# A nanobody against a thioredoxin-like ferredoxin

The starting design was a nanobody lying against the C-terminal helix and tail of its target, a thioredoxin-like [2Fe-2S] ferredoxin from Erysipelotrichaceae. All structures and changes in binding described here were predicted by computation, and none was confirmed by measurement.

Target: MITIEICIGSACYVKGSNQAVTILQTLLKDKQWEDKVEIKGSFCMQSCQGGHGLGIKINGRQMLGVGLHNIQEVVEEEVLALLS

Starting nanobody: DVQLQASGGGSVQAGGSLRLSCVASQNIDDFRVMGWYRQVPGSQRERVALITRRRTDYAGSVEGRFTISRDNAKNSIYLQMNNLKPEDSAVYYCRAKDDVDYWGQGTQVTVSS

Predicted complex (target, then binder):
């Protein structure tokens, strides 16, 4: 099970974390990854405040430079790399 | 420094085939994902195909016609392009990614009616 953690703190909400969850849920349906990937909320305040974009971790790996414009591609590529 | 050299482009008639090659300057197992992208002047680069150690993924517009593959012994990935259409005409770029994106020089594919 691949785990995507999205920061849900107030700083990340301003950066669009709710929209990010919707984008990722749609991606999981389109790729039929719902059985292999889960999305969790996390209070990862340091990621949001460090200038690294939207706070997101995939299997514990912090993804840098992620915003709404690229989150689908970044997550697609990382999940594809992690799938057995 | 990582270098990627793409080759195999050319001119073909619609319905024809081409095979693109991309040679990396290091072991391709070092990259989390590699792939092919294409661009026509005035448009954004679009993803064509991705490959990892275990999986492939294709854009809907090329699925069933294009096949991406890798050869670790030659540090290379390939794109077999069959049943080519004029819409496939573009500059094709090889990409490799770990924490950083690396891009090759483009190779031109031109498909005439």
């Amino acid at each position: 099970m691949i785990t995507i953690e999205i920061c849900i703190g107030s700083a990340c909400y301003v950066k669009g974390s709710n929209q990010a969850v919707t984008i990722l849920q749609t991606l999981l349906k389109d790729k039929q990854w719902e059985d292999k990937v889960e999305i969790k909320g996390s209070f990862c305040m340091q990621s949001c405040q460090g200038g690294h974009g939207l706070g997101i971790k995939i299997n514990g790996r912090q993804m840098l430079g992620v915003g709404l414009h690229n989150i689908q591609e970044v997550v697609e590529e990382e999940v594809l790399a992690l799938l057995s | 420094d990582v270098q990627l050299q793409a080759s195999g482009g050319g001119s073909v008639q619609a319905g024809g085939s081409l095979r693109l090659s991309c040679v990396a300057s290091q072991n391709i197992d070092d990259f989390r994902v590699m792939g092919w992208y294409r661009q026509v002047p005035g448009s954004q680069r679009e993803r064509v195909a991705l490959i990892t150690r275990r999986r492939t993924d294709y854009a809907g517009s090329v699925e069933g016609r294009f096949t991406i593959s890798r050869d670790n012994a030659k540090n290379s990935i390939y794109l077999q392009m069959n049943n080519l259409k004029p819409e496939d005409s573009a500059v094709y770029y090889c990409r490799a990614k770990d924490d950083v994106d690396y891009w090759g020089q483009g190779t031109q594919v031109t498909v005439s009616s």

Numbering is sequential along each chain and follows no antibody scheme. The nanobody's CDR2 loop covered target Leu80, Ala81, Leu83 and Ser84, with salt bridges around this patch. CDR1 Arg32 paired with target Glu78, framework Arg47 with Glu76, and CDR2 Asp57 with Lys31. In CDR3, Arg95 and Lys97 paired with target Glu77, and Asp99 with Arg61.

Each variant carried nanobody mutations made on the template, the best design up to that point, and was compared with it.

## 1. Positions 54, 56 and 99

The mutations were arginine 54 to histidine, threonine 56 to tyrosine and aspartate 99 to serine. Arg54 had rested on target Ser84, Thr56 had grazed Leu80, and Asp99 had paired with Arg61. In the model, the variant appeared to bind less well. His54 and Tyr56 kept the old contacts, and Arg32 gained one with target Ala81, but Ser99 held nothing steadily. The lost salt bridge may have gone uncompensated.

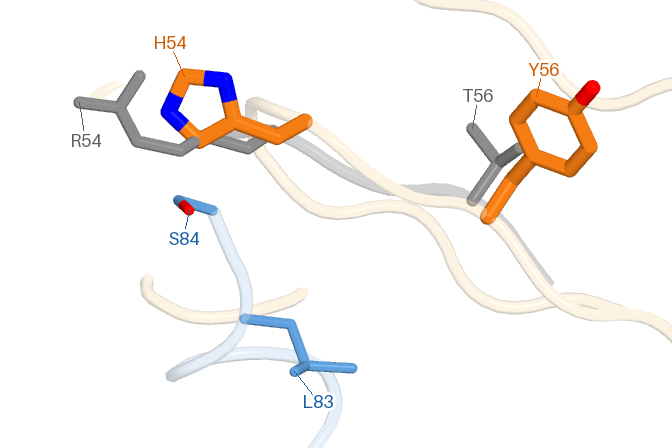
Arginine 54 to histidine and threonine 56 to tyrosine near target Leu83 and Ser84, with old side chains gray, new ones orange and target residues blue. Throughout, dashed lines are the polar contacts of just the one model drawn; a bond that most other predictions lack is treated as absent in the text.

## 2. Positions 32, 57 and 99

This variant changed arginine 32 to serine, aspartate 57 to proline and aspartate 99 to tyrosine. The old residues had paired with target Glu78, Lys31 and Arg61, respectively. Modeling suggested much looser binding. No reliable pose emerged, plausibly because so much charge pairing disappeared at once.

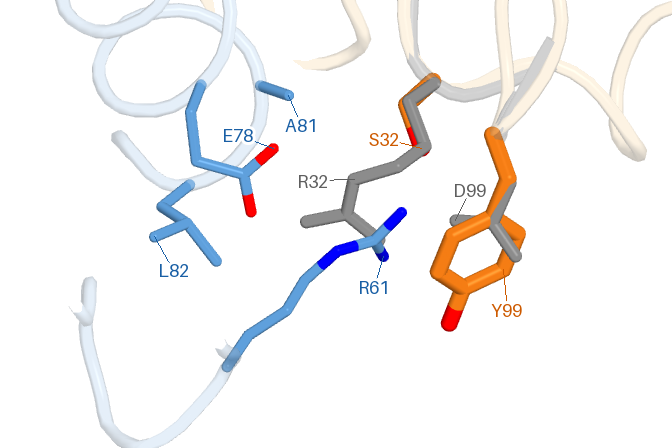
Arginine 32 to serine and aspartate 99 to tyrosine, overlaid near target Arg61 and Glu78.

## 3. Positions 54 and 95

Changing arginine 54 to methionine and arginine 95 to tyrosine altered residues that had met target Ser84 and Glu77. The predicted call was worse. The nanobody's placement became uncertain, perhaps because tyrosine could not balance the glutamate's charge.

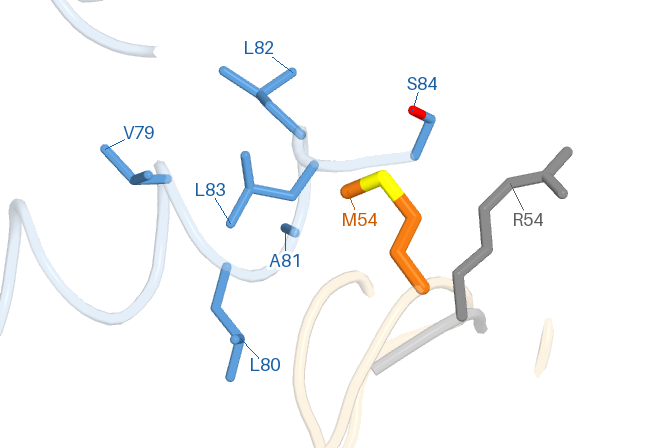
Arginine 54 to methionine, overlaid near target Leu83 and Ser84.

## 4. Positions 55, 95 and 98

The mutations were arginine 55 to tryptophan, arginine 95 to leucine and aspartate 98 to glutamine. Arg55 had lain across target Leu80 and Leu83 and hydrogen-bonded to the Ser84 backbone. Arg95 had paired with Glu77, while Asp98 had only brushed Arg61. The modeled variant appeared far worse at binding. It found no dependable pose, probably reflecting the loss of the arginines' polar contacts.

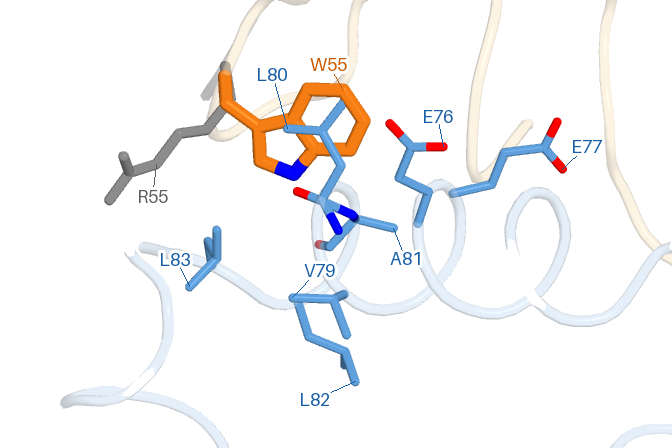
Arginine 55 to tryptophan, overlaid near target Leu80 and Leu83.

## 5. Positions 52 and 57

This variant changed threonine 52 to methionine and aspartate 57 to asparagine. Thr52 had sat against target Leu80 and Ala81. Asp57 had touched Leu80 and paired with Lys31, close to the like-charged Glu76. The computation suggested greatly weakened binding. The pose was unresolved, and the longer methionine may have crowded the helix.

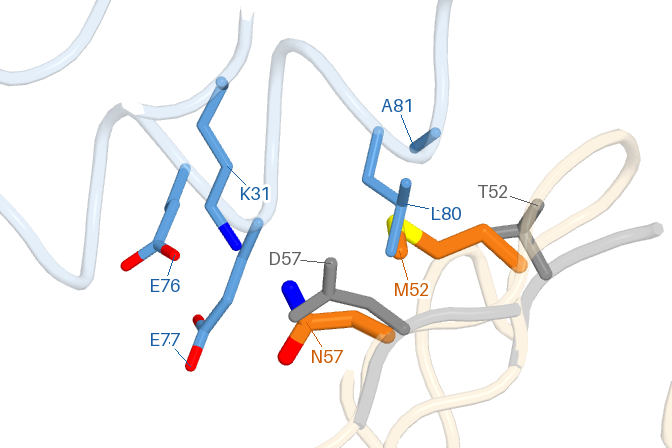
Threonine 52 to methionine and aspartate 57 to asparagine, overlaid near target Lys31, Leu80 and Ala81.

## 6. Positions 56, 57 and 99

The mutations were threonine 56 to tyrosine, aspartate 57 to serine and aspartate 99 to serine. Thr56 had skimmed target Leu80, Asp57 had sat between Lys31 and Glu76, and Asp99 had paired with Arg61. The predicted call was better, and this variant became the template.

Ser57 hydrogen-bonded to both target Lys31 and Glu76 and still touched Leu80. Tyr56 remained marginal, and Ser99 had no steady partner. The pose shifted, bringing nanobody Val33 against target Glu77 and Arg47 against Glu73, with a hydrogen bond to its backbone. A small hydroxyl group can serve both neighboring charges without repelling either. Since the other two mutations also appeared in variant 1, Ser57 was the likeliest contributor, though it was never tested alone.

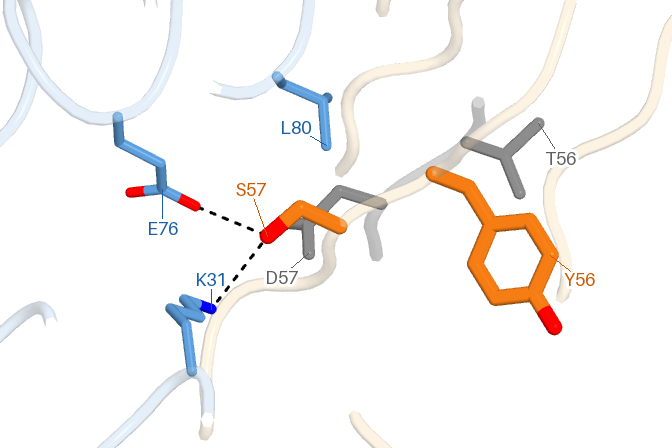
Aspartate 57 to serine and threonine 56 to tyrosine near target Lys31, Glu76 and Leu80.

## 7. Positions 56, 57 and 98

This variant changed tyrosine 56 to threonine, serine 57 to glutamate and aspartate 98 to serine. Tyr56 had grazed target Leu80, Ser57 had linked Lys31 and Glu76, and Asp98 had lacked a steady contact. In the model, binding appeared much poorer. Glu57 paired with target Lys31 but sat near Glu76 and left Leu80. Thr56 lost touch, and Ser98 only brushed Arg61. Nanobody Arg47 lost its hold on target Glu73 and Glu77 and approached the like-charged Lys31. Restoring an acid beside Glu76 probably unsettled this network.

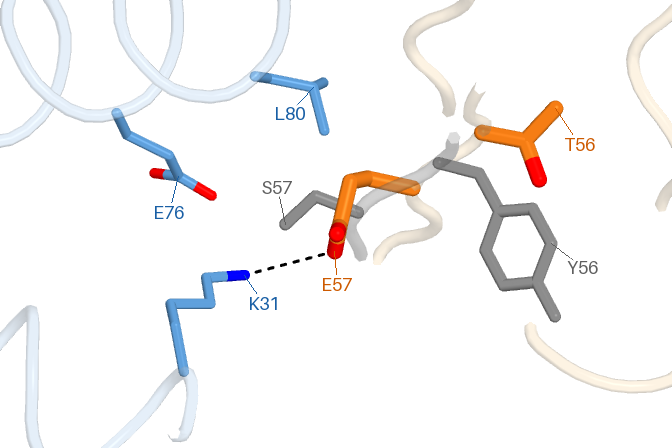
Serine 57 to glutamate and tyrosine 56 to threonine near target Lys31, Glu76 and Leu80.

## 8. Positions 54 and 58

The mutations were arginine 54 to histidine and tyrosine 58 to phenylalanine. Arg54 had rested on target Ser84, and Tyr58 had made a backbone hydrogen bond to Lys31. The modeled complex suggested tighter binding, so this variant became the template. Both contacts persisted, leaving the gain unexplained. His54 had also appeared in variant 1, so it was no guarantee of improvement.

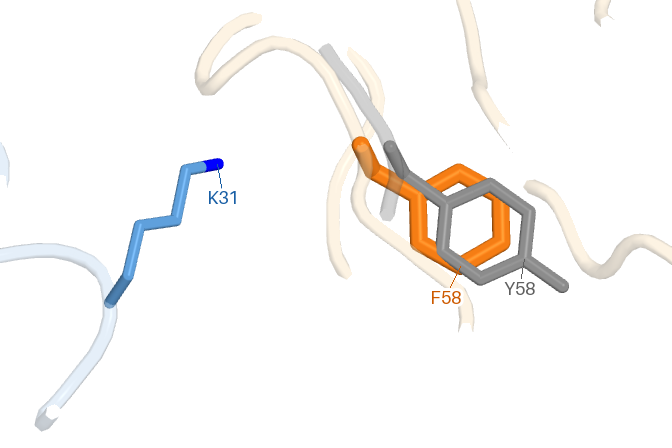
Tyrosine 58 to phenylalanine near target Lys31.

## 9. Positions 50, 52 and 55

This variant changed leucine 50 to aspartate, threonine 52 to leucine and arginine 55 to proline. All three old residues had touched target Leu80, and Leu50 had also lain against Glu77. The predicted call was far worse. No convincing pose remained. Aspartate probably suited neither the nonpolar leucine nor the acidic glutamate, and proline could not match arginine's reach.

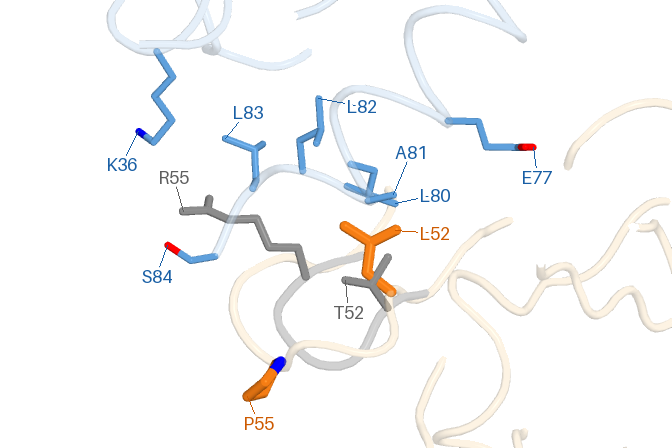
Arginine 55 to proline and threonine 52 to leucine, overlaid near target Leu80, Leu83 and Ser84.

## 10. Positions 52, 54 and 58

The mutations were threonine 52 to leucine, histidine 54 to glutamine and phenylalanine 58 to tyrosine. The old residues had contacted target Leu80, Ser84 and Lys31, respectively. The modeled variant appeared to bind far less well. It could not be placed reliably. Tyr58 had been compatible with earlier poses, making the bulkier Leu52 or the loss of His54 more suspect.

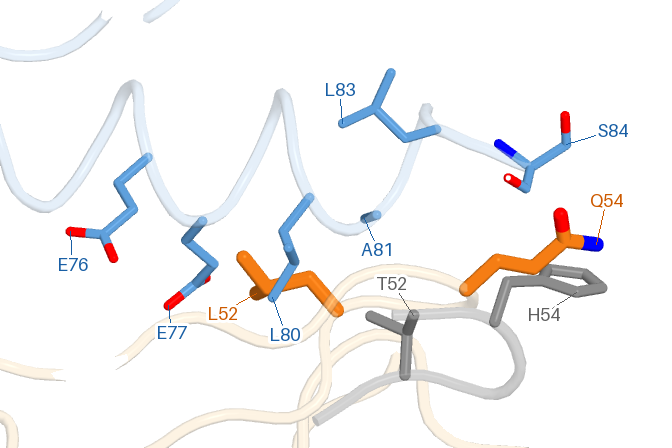
Threonine 52 to leucine and histidine 54 to glutamine, overlaid near target Leu80 and Ser84.

## 11. Positions 50 and 57

This variant changed leucine 50 to serine and serine 57 to tyrosine. Both old residues had touched target Leu80, and Ser57 had also linked Lys31 and Glu76. Modeling suggested a large loss of binding. The pose was uncertain, perhaps because Ser50 gave up nonpolar contact while Tyr57 overfilled a small polar site.

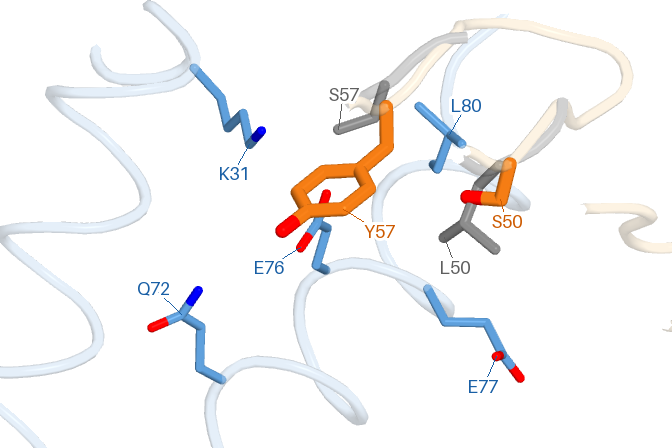
Serine 57 to tyrosine and leucine 50 to serine, overlaid near target Lys31, Glu76 and Leu80.

## 12. Positions 32 and 58

The mutations were arginine 32 to threonine and phenylalanine 58 to tyrosine. Arg32 had paired with target Glu78 despite the nearby Arg61, and Phe58 had made the backbone bond to Lys31. The predicted call was much worse. No firm pose emerged. Since Tyr58 had been tolerated before, the missing salt bridge was the likelier cause.

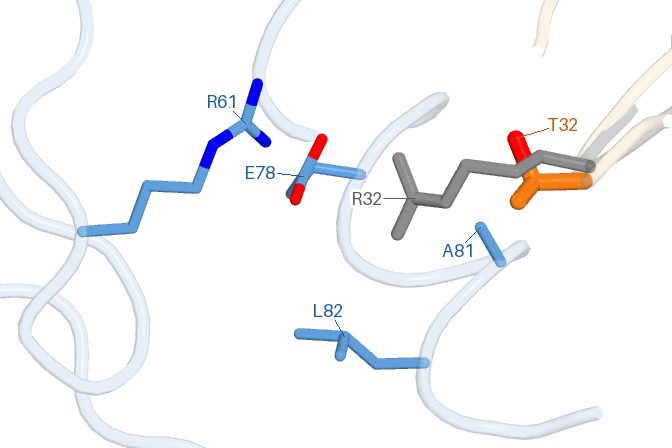
Arginine 32 to threonine near target Arg61 and Glu78.

## 13. Positions 32 and 56

Changing arginine 32 to lysine and tyrosine 56 to leucine altered the partner of target Glu78 and a residue grazing Leu80. In the model, binding appeared far weaker. The placement was unreliable even though the charge was conserved. Arginine's broad, hydrogen-bonding tip may have mattered, although Leu56 could also have contributed.

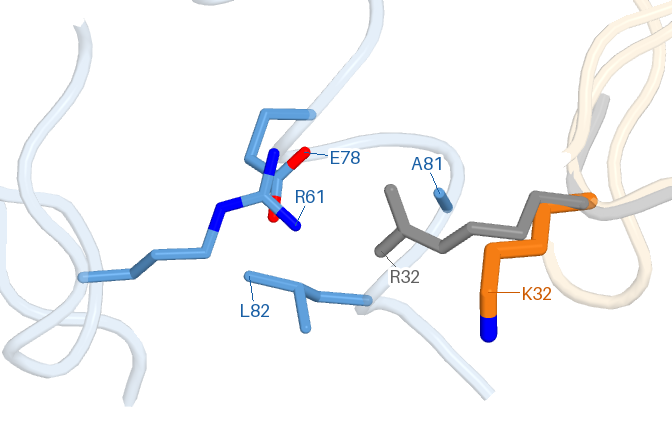
Arginine 32 to lysine, overlaid near target Arg61 and Glu78.

## 14. Positions 56 and 57

This variant changed tyrosine 56 to glutamate and serine 57 to phenylalanine. Tyr56 had skimmed target Leu80, and Ser57 had linked Lys31 and Glu76. The computation suggested much looser binding. No clear pose formed. Phenylalanine could not supply serine's hydrogen bonds, and Glu56 may have been unwelcome near an acidic helix.

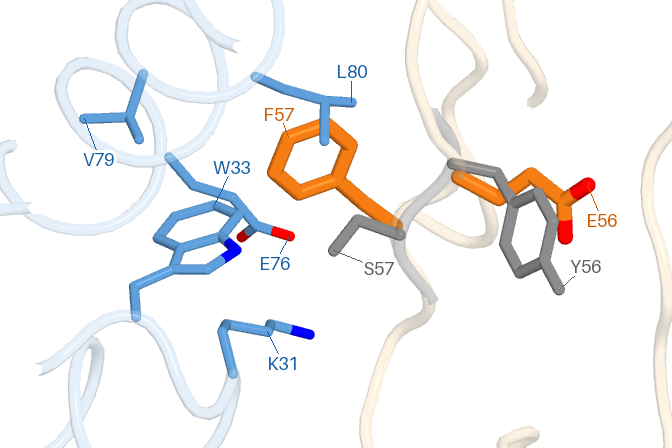
Serine 57 to phenylalanine and tyrosine 56 to glutamate, overlaid near target Lys31, Glu76 and Leu80.

## 15. Positions 32 and 52

The mutations were arginine 32 to tyrosine and threonine 52 to valine, at residues that had met target Glu78 and Leu80. The predicted call was far worse. The pose was unresolved. Valine is close to threonine in size, so the lost arginine seemed the stronger explanation.

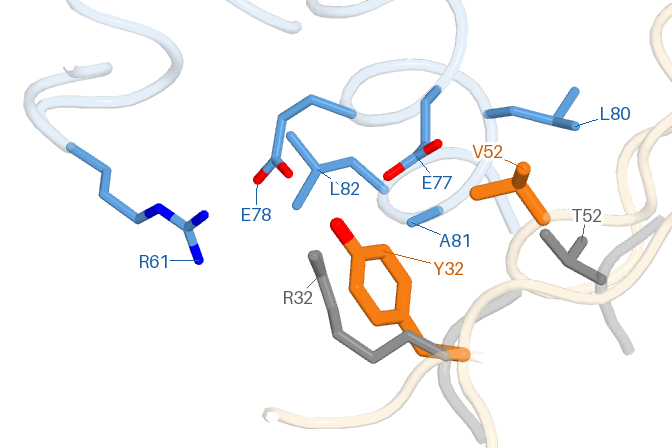
Arginine 32 to tyrosine and threonine 52 to valine, overlaid near target Glu78 and Leu80.

## 16. Positions 50, 52 and 55

This variant changed leucine 50 to isoleucine, threonine 52 to glycine and arginine 55 to alanine, all residues that had covered target Leu80. The modeled variant appeared much worse at binding. Ile50 kept its contacts, but Gly52 scarcely reached target Leu80, and Ala55 retained only Leu83, losing the Ser84 hydrogen bond. Nanobody Ser57 also left Leu80. New contacts with target Ala81 and Glu76 apparently did not make up for uncovering that leucine.

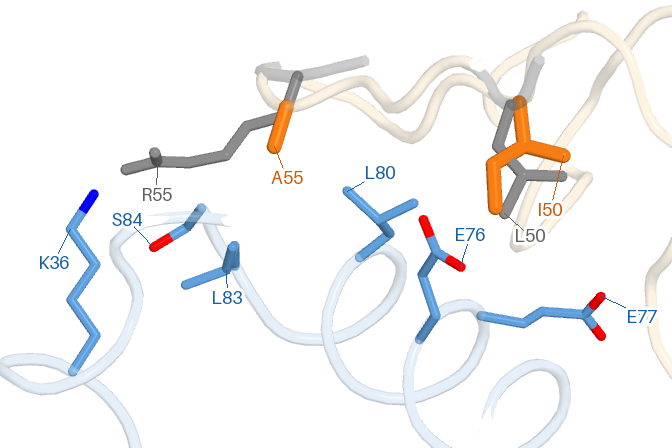
Arginine 55 to alanine and leucine 50 to isoleucine near target Leu80, Leu83 and Ser84.

## 17. Positions 51, 58 and 95

The mutations were isoleucine 51 to glutamine, phenylalanine 58 to proline and arginine 95 to lysine. Ile51 had brushed target Leu80, Phe58 had bonded to Lys31, and Arg95 had paired with Glu77. Modeling suggested sharply weaker binding. No trustworthy pose emerged. Gln51 and Pro58 may have distorted CDR2, so the effect of Lys95 could not be separated.

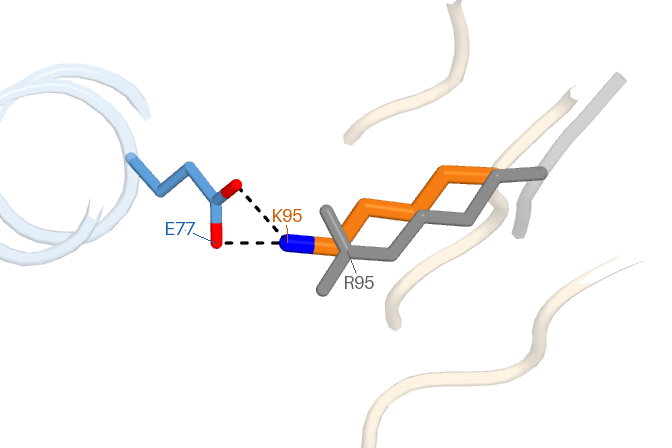
Arginine 95 to lysine near target Glu77.

## 18. Positions 32, 33 and 95

This variant changed arginine 32 to lysine, valine 33 to isoleucine and arginine 95 to glutamine. Arg32 had paired with target Glu78, Val33 had rested on Glu77, and Arg95 had paired with it. The predicted call was far worse. The placement was again uncertain, plausibly because the pairing with both glutamates had been disturbed.

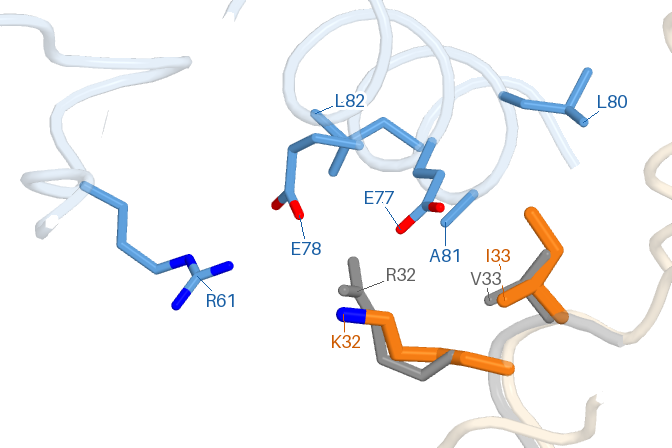
Arginine 32 to lysine and valine 33 to isoleucine near target Glu77 and Glu78.

## What the target favored

Variant 8 was the best design overall, with a confidently modeled interface and far better predicted binding than the start. It carried His54, Tyr56, Ser57, Phe58 and Ser99.

Final nanobody: DVQLQASGGGSVQAGGSLRLSCVASQNIDDFRVMGWYRQVPGSQRERVALITRHRYSFAGSVEGRFTISRDNAKNSIYLQMNNLKPEDSAVYYCRAKDSVDYWGQGTQVTVSS

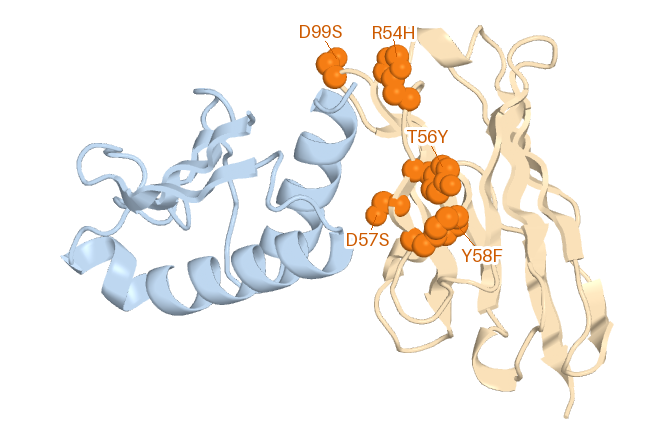
The final complex, with the target pale blue, the nanobody pale orange and side chains differing from the start as orange spheres.

The predictions favored a nonpolar center ringed by positive charge, although mutations always came in groups and individual roles remain inferences. Target Leu80 was best covered by nanobody Leu50, a compact Thr52 and the long Arg55, which also reached target Leu83 and Ser84. On the acidic helix, target Glu78 paired with nanobody Arg32, and target Glu77 with Arg47, Arg95 and Lys97. Between target Lys31 and Glu76, the preferred residue was a small, neutral hydrogen-bonding one, Ser57. The salt bridge from nanobody position 99 to target Arg61 was dispensable in that setting.

The predictions argued against replacing nanobody Arg32, Arg55 or Arg95, putting an acid or a bulky ring at position 57, and either crowding or uncovering target Leu80.